Interviewer: This site on a Hyphomicrobiales 2'-5' RNA ligase mixes hydrophobic patches with histidines, arginines and exposed loop backbone. How does a minibinder cover the greasy parts while satisfying the polar ones?

The target is: MALAINIRADHASAGEIERLWDQVAAFEVEPSMRTLGYRPHFTFAIYDPPAIDEKTAWDAMQAAVVDEPQLRIEFKRIRWFEGSPLVLWVEPTCNEALTRIHSSISAAIDPAHCRPHYRPGTWTPHCTLGTRIADECRGDALAFARSFERRIEVLFDVVDCVAFPPVRIISERKLPS

The starting binder is: KMTAQELFEYLLRNSPYPNDISAMMKEQRRQYKEQTGEEEDEEDIDEEIEEVFEENFEYLLLF

The predicted pose of the binder on its target:
């Protein structure tokens, strides 16, 4: 069981991202984001056992957002991580608040406890669209990502700590407007 | 000396290839072969590594 600390989308504003999930699923071996059973989100850190306990993760998440309002995030581009499988994600046009929150978490919990992708210097704020793209569909998925030209705005209103897999919300807090 | 599962768990926290499952599997295979020496069949090693990743896939790509 792993722990993740996240900010997740308000249900009412998440529809455009969820429609992108369904489009990307056409390139996947299985619909990765629908199978995850969790709303569109940004992940700030993932801790694998026995690294840290739930209270430590949740306290750091709460401390990092003590002065943060809900985040209204604009997306204009689909980006990808080049590895195998290909991972598609939407890039926030402005990541200042996300980076500030991530830095506060990294200051509170030794980054050596966190998965390498989420450590300072290597973390890229991203809202995932698909993680299980079939190798034979890689070219079509990249063409889809490159052709995307639309503005999407999403409200991220709740921070949480989850256990996974499967995703189970341990603690959550709604941010002020 | 780690089992294939233990090496997978180690690499979750320590892999130099955090966004590339194929690169992580290749690194796991390299380290596992190194610690077992030349005594095991490479085909058997490949099967063990692949089985570990298939059993733990949900840990890798769900976020």
């Amino acid at each position: 069981m792993a722990l993740a600390i996240n900010i997740r989308a308000d249900h009412a504003s998440a529809g455009e991202i969820e429609r992108l999930w369904d489009q990307v699923a056409a390139f996947e071996v299985e619909p990765s984001m629908r199978t995850l059973g969790y709303r569109p989100h940004f992940t700030f850190a993932i801790y694998d056992p026995p690294a840290i306990d739930e209270k430590t993760a949740w306290d750091a998440m709460q401390a990092a957002v003590v002065d943060e309002p809900q985040l209204r995030i604009e997306f204009k581009r689909i980006r990808w991580f080049e590895g195998s499988p290909l991972v598609l994600w939407v890039e926030p046009t402005c990541n200042e608040a996300l980076t500030r929150i991530h830095s506060s978490i990294s200051a509170a919990i030794d980054p050596a406890h966190c998965r390498p992708h989420y450590r300072p210097g290597t973390w890229t704020p991203h809202c995932t669209l698909g993680t299980r793209i079939a190798d034979e569909c890689r070219g079509d998925a990249l063409a889809f990502a490159r052709s995307f030209e639309r503005r999407i705005e999403v409200l991220f209103d709740v921070v949480d700590c989850v256990a996974f897999p499967p995703v189970r919300i341990i603690s959550e807090r709604k941010l002020p407007s | 000396k780690m089992t294939a599962q233990e090496l997978f768990e180690y690499l979750l926290r320590n892999s130099p290839y955090p966004n590339d499952i194929s690169a992580m599997m290749k690194e796991q295979r390299r380290q596992y072969k190194e610690q077992t020496g030349e005594e095991e069949d490479e085909e058997d090693i490949d099967e063990e590594i692949e089985e570990v990743f298939e059993e733990n896939f949900e840990y890798l790509l769900l976020f």

Designer: Each effect I describe rests on a model's assessment of a predicted interface, so structures and outcomes alike are computed, not measured.

Interviewer: What do the binder loop swaps P18R and L62Q do?

Designer: Predicted binding is reduced. Pro18 originally rests on target His117, and Leu62 on target Leu36. The variant cannot be placed reliably, so either lost rigidity or lost hydrophobic contact could be responsible.

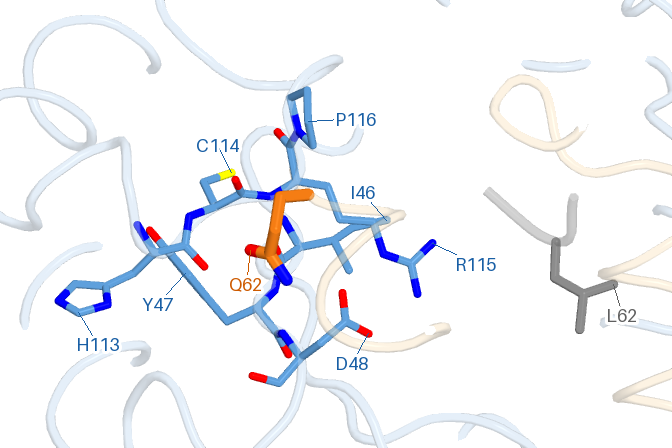
L62Q overlaid on the earlier pose near target Asp48 and Arg115, with the old side chain gray, the new orange and target residues blue. In every panel, a dashed line is a polar contact in that particular model; the discussion ignores those that don't recur across predictions.

Interviewer: And F63L, at the binder's tip?

Designer: Predicted binding is essentially unchanged. Phe63 only grazes the target, whereas Leu63 meets its Leu36, His41, Thr43 and Phe164. The added contacts bring no clear benefit, so phenylalanine stays.

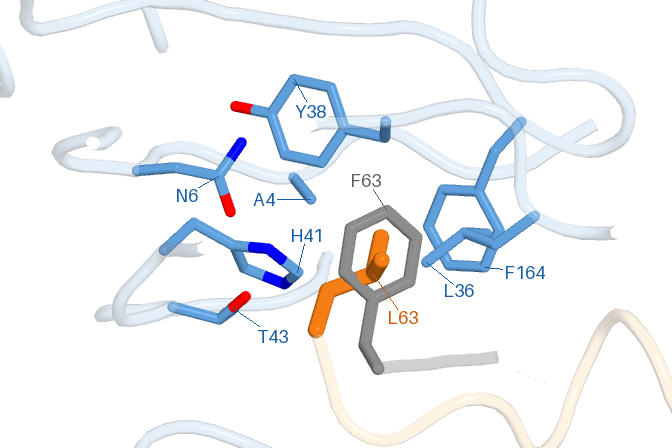
F63L beside target Leu36, His41 and Thr43.

Interviewer: What about P18L alone?

Designer: It is predicted to weaken binding. No dependable pose shows whether leucine still reaches target His117. Proline's ring may hold the loop in a useful shape.

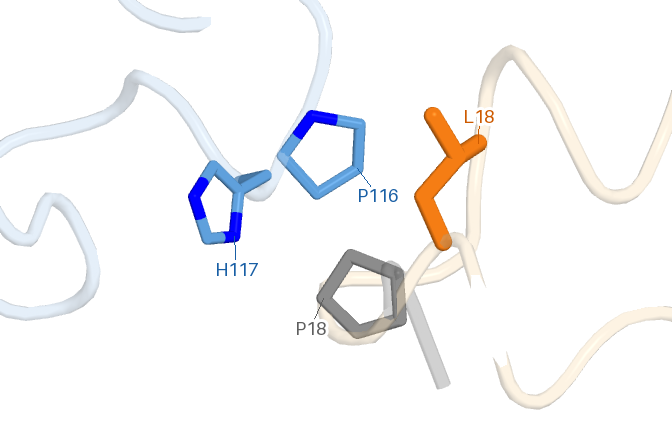
P18L near target Pro116 and His117.

Interviewer: How do L12I and R13D fare in the first helix?

Designer: Predicted binding is sharply reduced, leaving the pose uncertain. Leu12 starts against target Arg115, and Arg13 against target Asp48. Aspartate might repel that acid, though the swaps aren't separated.

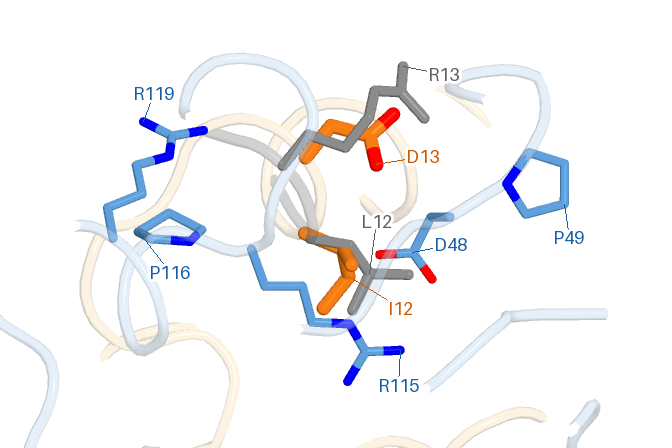
L12I and R13D overlaid on the earlier pose near target Asp48 and Arg115.

Interviewer: D20T in the second helix, with L62V?

Designer: Together they are predicted to weaken binding. Asp20's hydrogen bond to the backbone of target Ser84 may be lost, or shorter valine may miss target Leu36. Without a reliable pose, I can't choose.

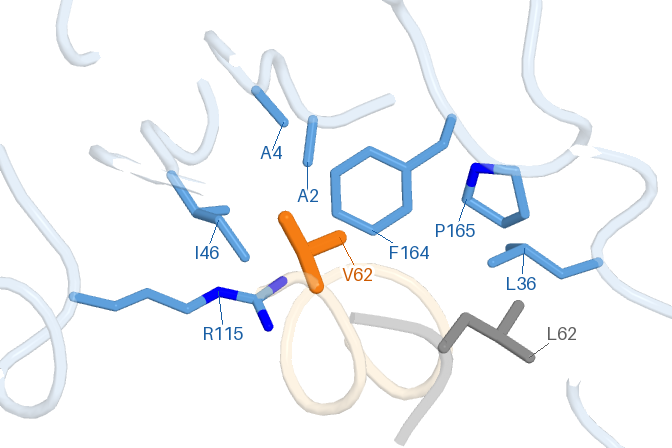
L62V overlaid on the earlier pose near target Leu36 and Phe164.

Interviewer: Suppose the third helix takes E58Y and L60W.

Designer: Predicted binding is reduced. Glu58 lies against target Pro165, while Leu60 has no consistent partner. The bulky rings may be hard to accommodate, but their placement is unresolved.

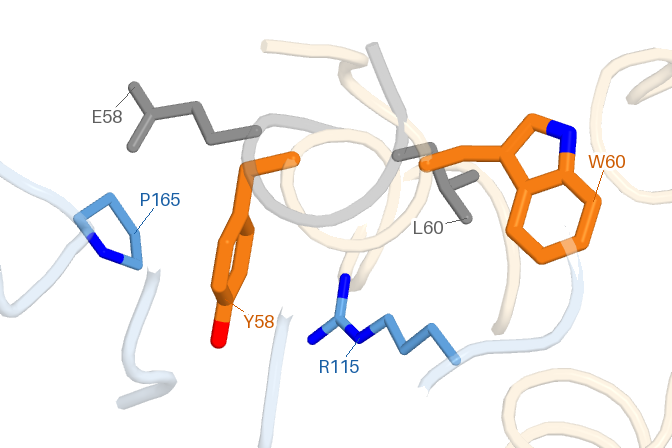
E58Y and L60W with target Arg115 and Pro165.

Interviewer: What does L62I do?

Designer: It leaves predicted binding about unchanged and isn't kept. The side chain moves from target Leu36 to His126, while binder Phe63 takes over at Leu36, perhaps compensating.

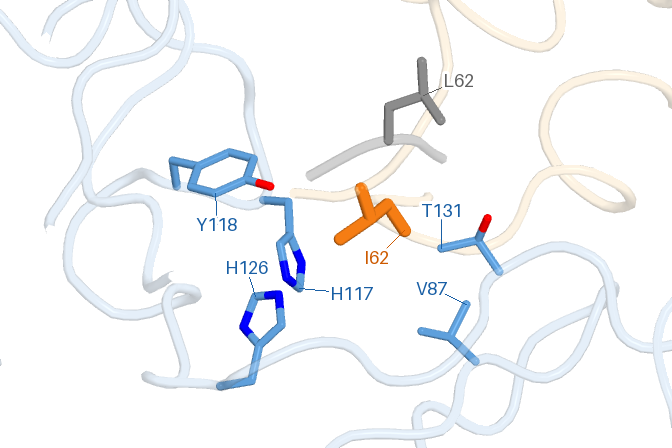
L62I near target His126, with the old binder overlaid on the new pose.

Interviewer: And L12N with the loop swap N19M?

Designer: The pair is predicted to weaken binding greatly, and no trustworthy pose emerges. Asparagine may pack less well than Leu12 on target Arg115, and methionine is a poor substitute for Asn19's hydrogen bond to target His117.

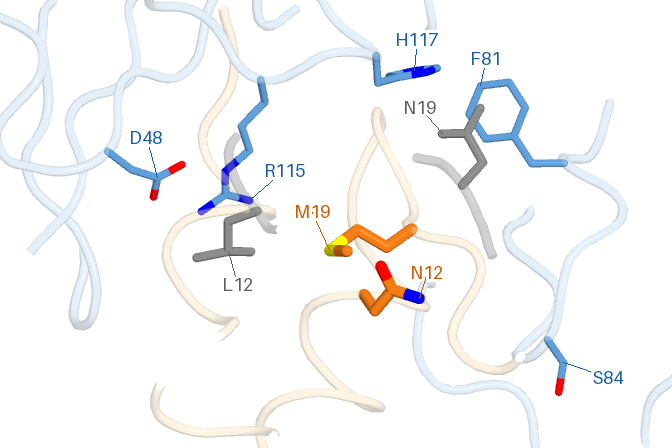
L12N and N19M overlaid on the earlier pose near target Arg115 and His117.

Interviewer: What about Y59E in the third helix?

Designer: Predicted binding is much the same. Glutamate keeps tyrosine's contact with target Pro165 and adds a salt bridge to target Arg115, but loses packing on target Ala2. These may offset each other, and the starting design remains the running best.

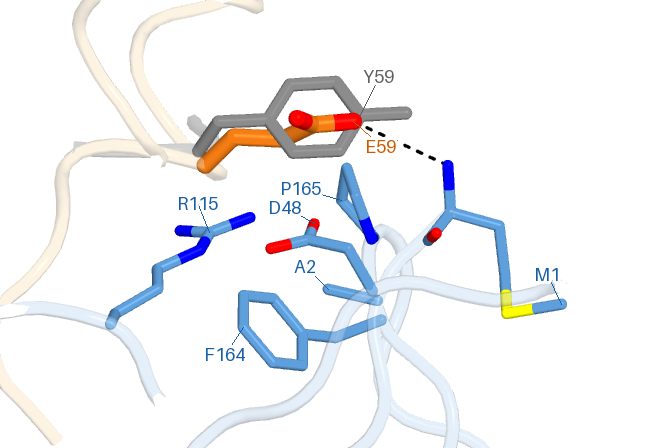
Y59E among target Ala2, Arg115 and Pro165.

Interviewer: L12I again, now with E58Q?

Designer: Predicted binding is effectively unchanged, so neither is kept. Ile12 loosens contact with target Arg115, Gln58 stays on target Pro165, and Arg13 gains a salt bridge to target Asp48. That suggests R13D drives the earlier loss.

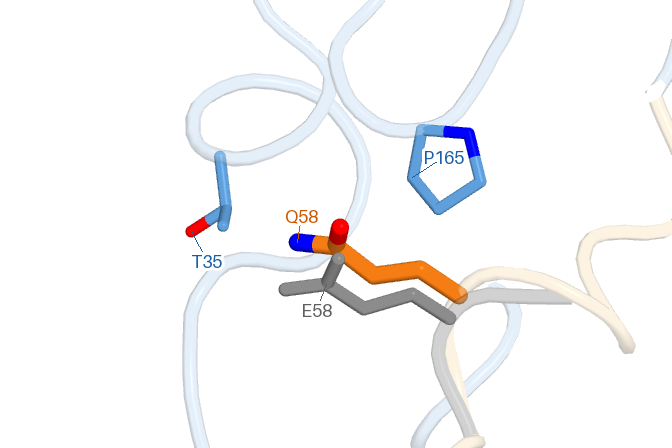
E58Q near target Thr35 and Pro165.

Interviewer: What happens with P16N, in the loop after the first helix?

Designer: Predicted binding is improved, making this the running best. Pro16 has no regular partner, but Asn16 touches target Thr122 and hydrogen-bonds through its backbone to target His117. Binder Tyr17 also gains contact with target Phe81. Removing proline may let the loop settle differently.

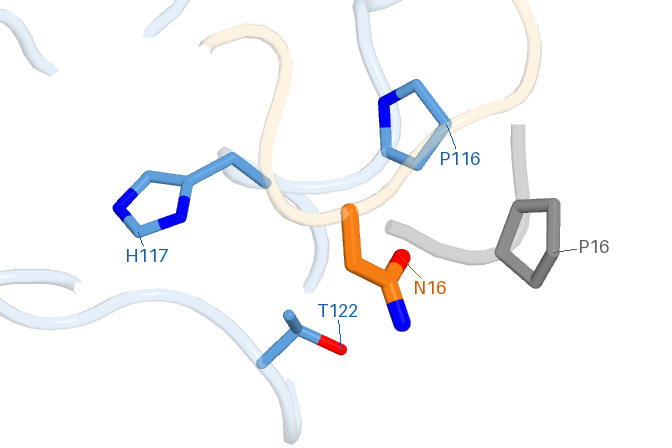
P16N near target His117 and Thr122, with the old binder overlaid on the new pose.

Interviewer: On that background, N19G with I21A in the second helix?

Designer: Predicted binding is greatly reduced. In the running best, Asn19 bonds to the target backbone at Glu82 and Pro85, while Ile21 has no stable contact. Both replacements merely brush the target, the pose shifts, and binder Asn16 loses its contacts.

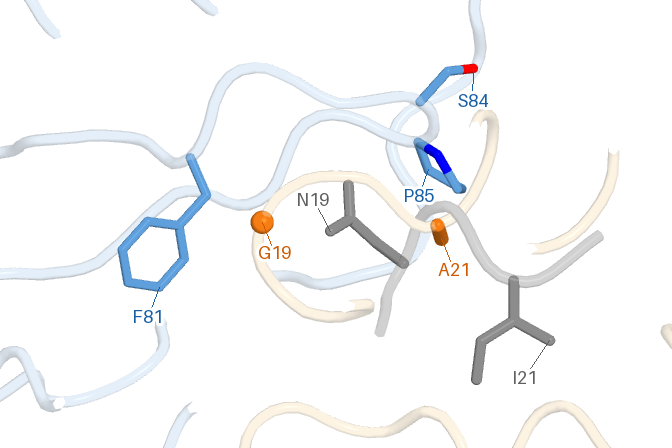
N19G and I21A near target Ser84 and Pro85, with the old binder overlaid on the new pose.

Interviewer: And N19G with S15V, in the same loop?

Designer: This variant is predicted to weaken binding markedly. Val15, like serine, only skims target Pro116 and His117. Gly19 gives up asparagine's hydrogen bonds, making it the likelier cause.

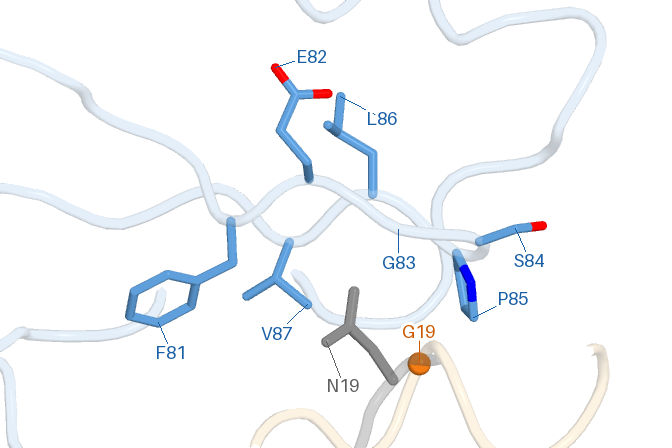
N19G beside target Glu82, Pro85 and Val87.

Interviewer: What about S15V with E58D?

Designer: Predicted binding is greatly improved, and both swaps join the running best. Their own contacts hardly explain it: Val15 stays peripheral, and Asp58 sits on target Pro165 as glutamate does. Binder Asn19, however, gains hydrogen bonds to the target backbone at Phe81 and Ser84. The benefit may be indirect, and neither swap can take sole credit.

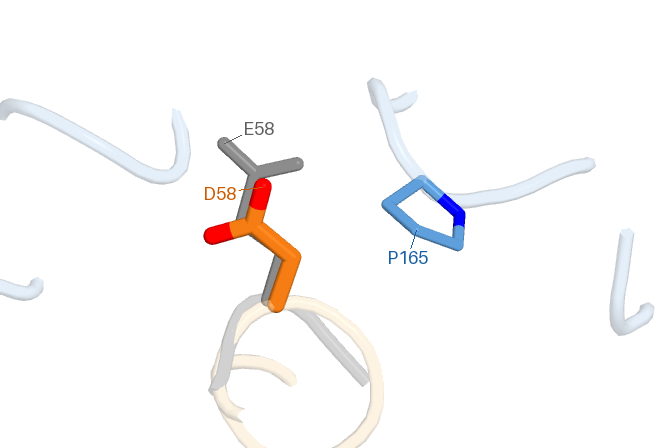
E58D beside target Pro165.

Interviewer: How does the loop swap Y17E compare with that?

Designer: Predicted binding is strongly reduced. Tyr17 spans target Phe81 and His117, whereas glutamate retains only Phe81. An aromatic ring probably suits those two rings better than a charge that prefers water.

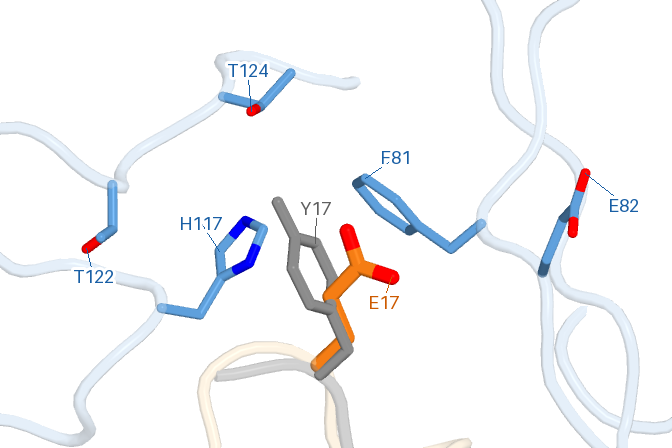
Y17E with target Phe81 and His117.

Interviewer: And N19G by itself?

Designer: It is predicted to weaken binding severely. Glycine keeps the backbone bond to target Ser84 but loses those to Phe81 and Pro85, along with packing on Val87. That points to asparagine's side chain, though glycine's flexibility may contribute.

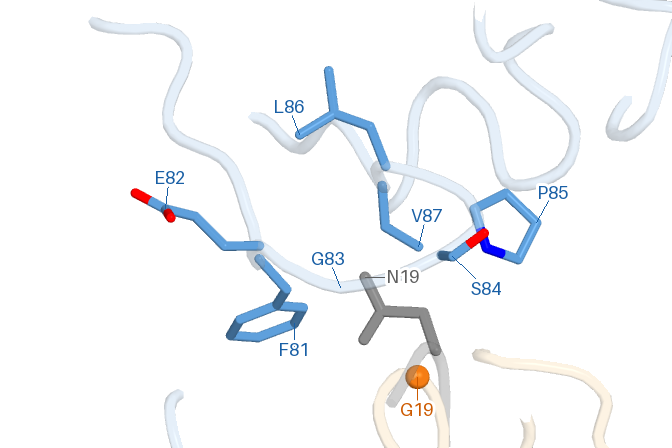
N19G beside target Phe81, Ser84 and Pro85.

Interviewer: What does P18G do?

Designer: Predicted binding is much reduced, with no reliable pose. Pro18 has no persistent target contact in the running best, so I infer that it shapes the loop, which also fits the leucine result.

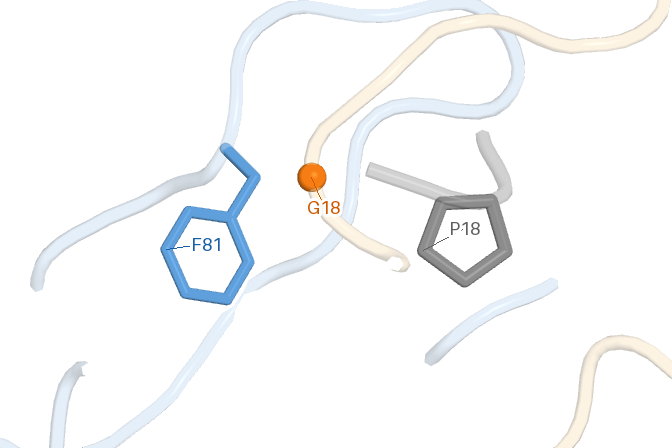
P18G overlaid on the earlier pose near target Phe81.

Interviewer: And F63H?

Designer: It is predicted to weaken binding substantially. Phe63 now nestles among target Phe81, Val87, His117 and His126. Histidine makes new hydrogen bonds but loses Val87, and binder Asn19 loses its bond to target Phe81. Burying a more polar ring may cost more than the new bonds repay.

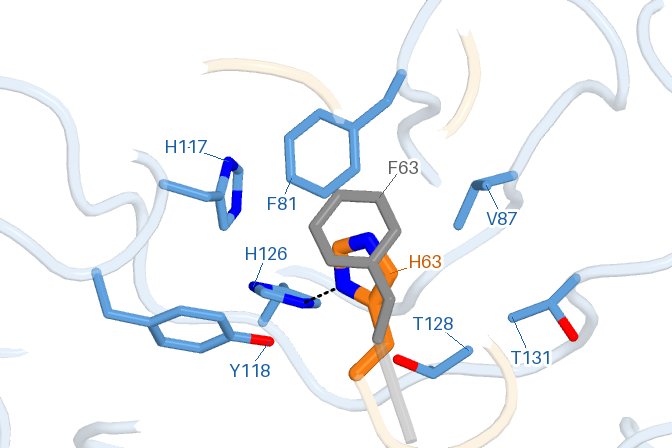
F63H among target Phe81, Val87 and His126.

Interviewer: Which design is best overall?

Designer: The one carrying S15V, P16N and E58D. Its predicted binding is greatly improved over the start, and its interface is modelled with confidence.

Its sequence is: KMTAQELFEYLLRNVNYPNDISAMMKEQRRQYKEQTGEEEDEEDIDEEIEEVFEENFDYLLLF

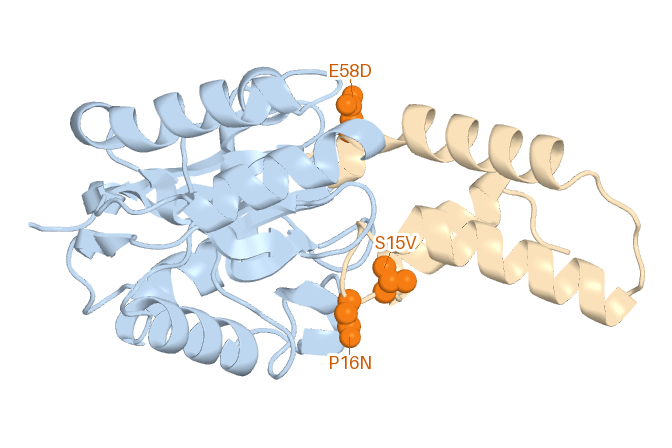
The final complex, with the target pale blue, the binder pale orange, and the S15V, P16N and E58D side chains as orange spheres.

Interviewer: So what does this target want from a binder?

Designer: The predictions favor a loop that combines shape with hydrogen bonding: Asn16 by target His117 and Thr122, aromatic Tyr17 on target Phe81 and His117, rigid Pro18, and Asn19 bonding to exposed target backbone. They also favor a hydrophobic tail, with Leu62 against target Leu36 and Phe164, and Phe63 by target Phe81 and Val87.

Along the helices, Leu12 meets target Arg115, Phe53 and Phe57 cover target Pro85, and Glu54 pairs with target Arg132, although those last three binder positions are untested. Asp58 and Tyr59 rest on target Pro165, with Asp58 supported only alongside Val15.

The predictions argue against replacing the binder's Pro18, trimming Asn19 to glycine, putting an acid at 17 or probably 13, and using histidine at 63. Extra contacts alone don't ensure stronger predicted binding.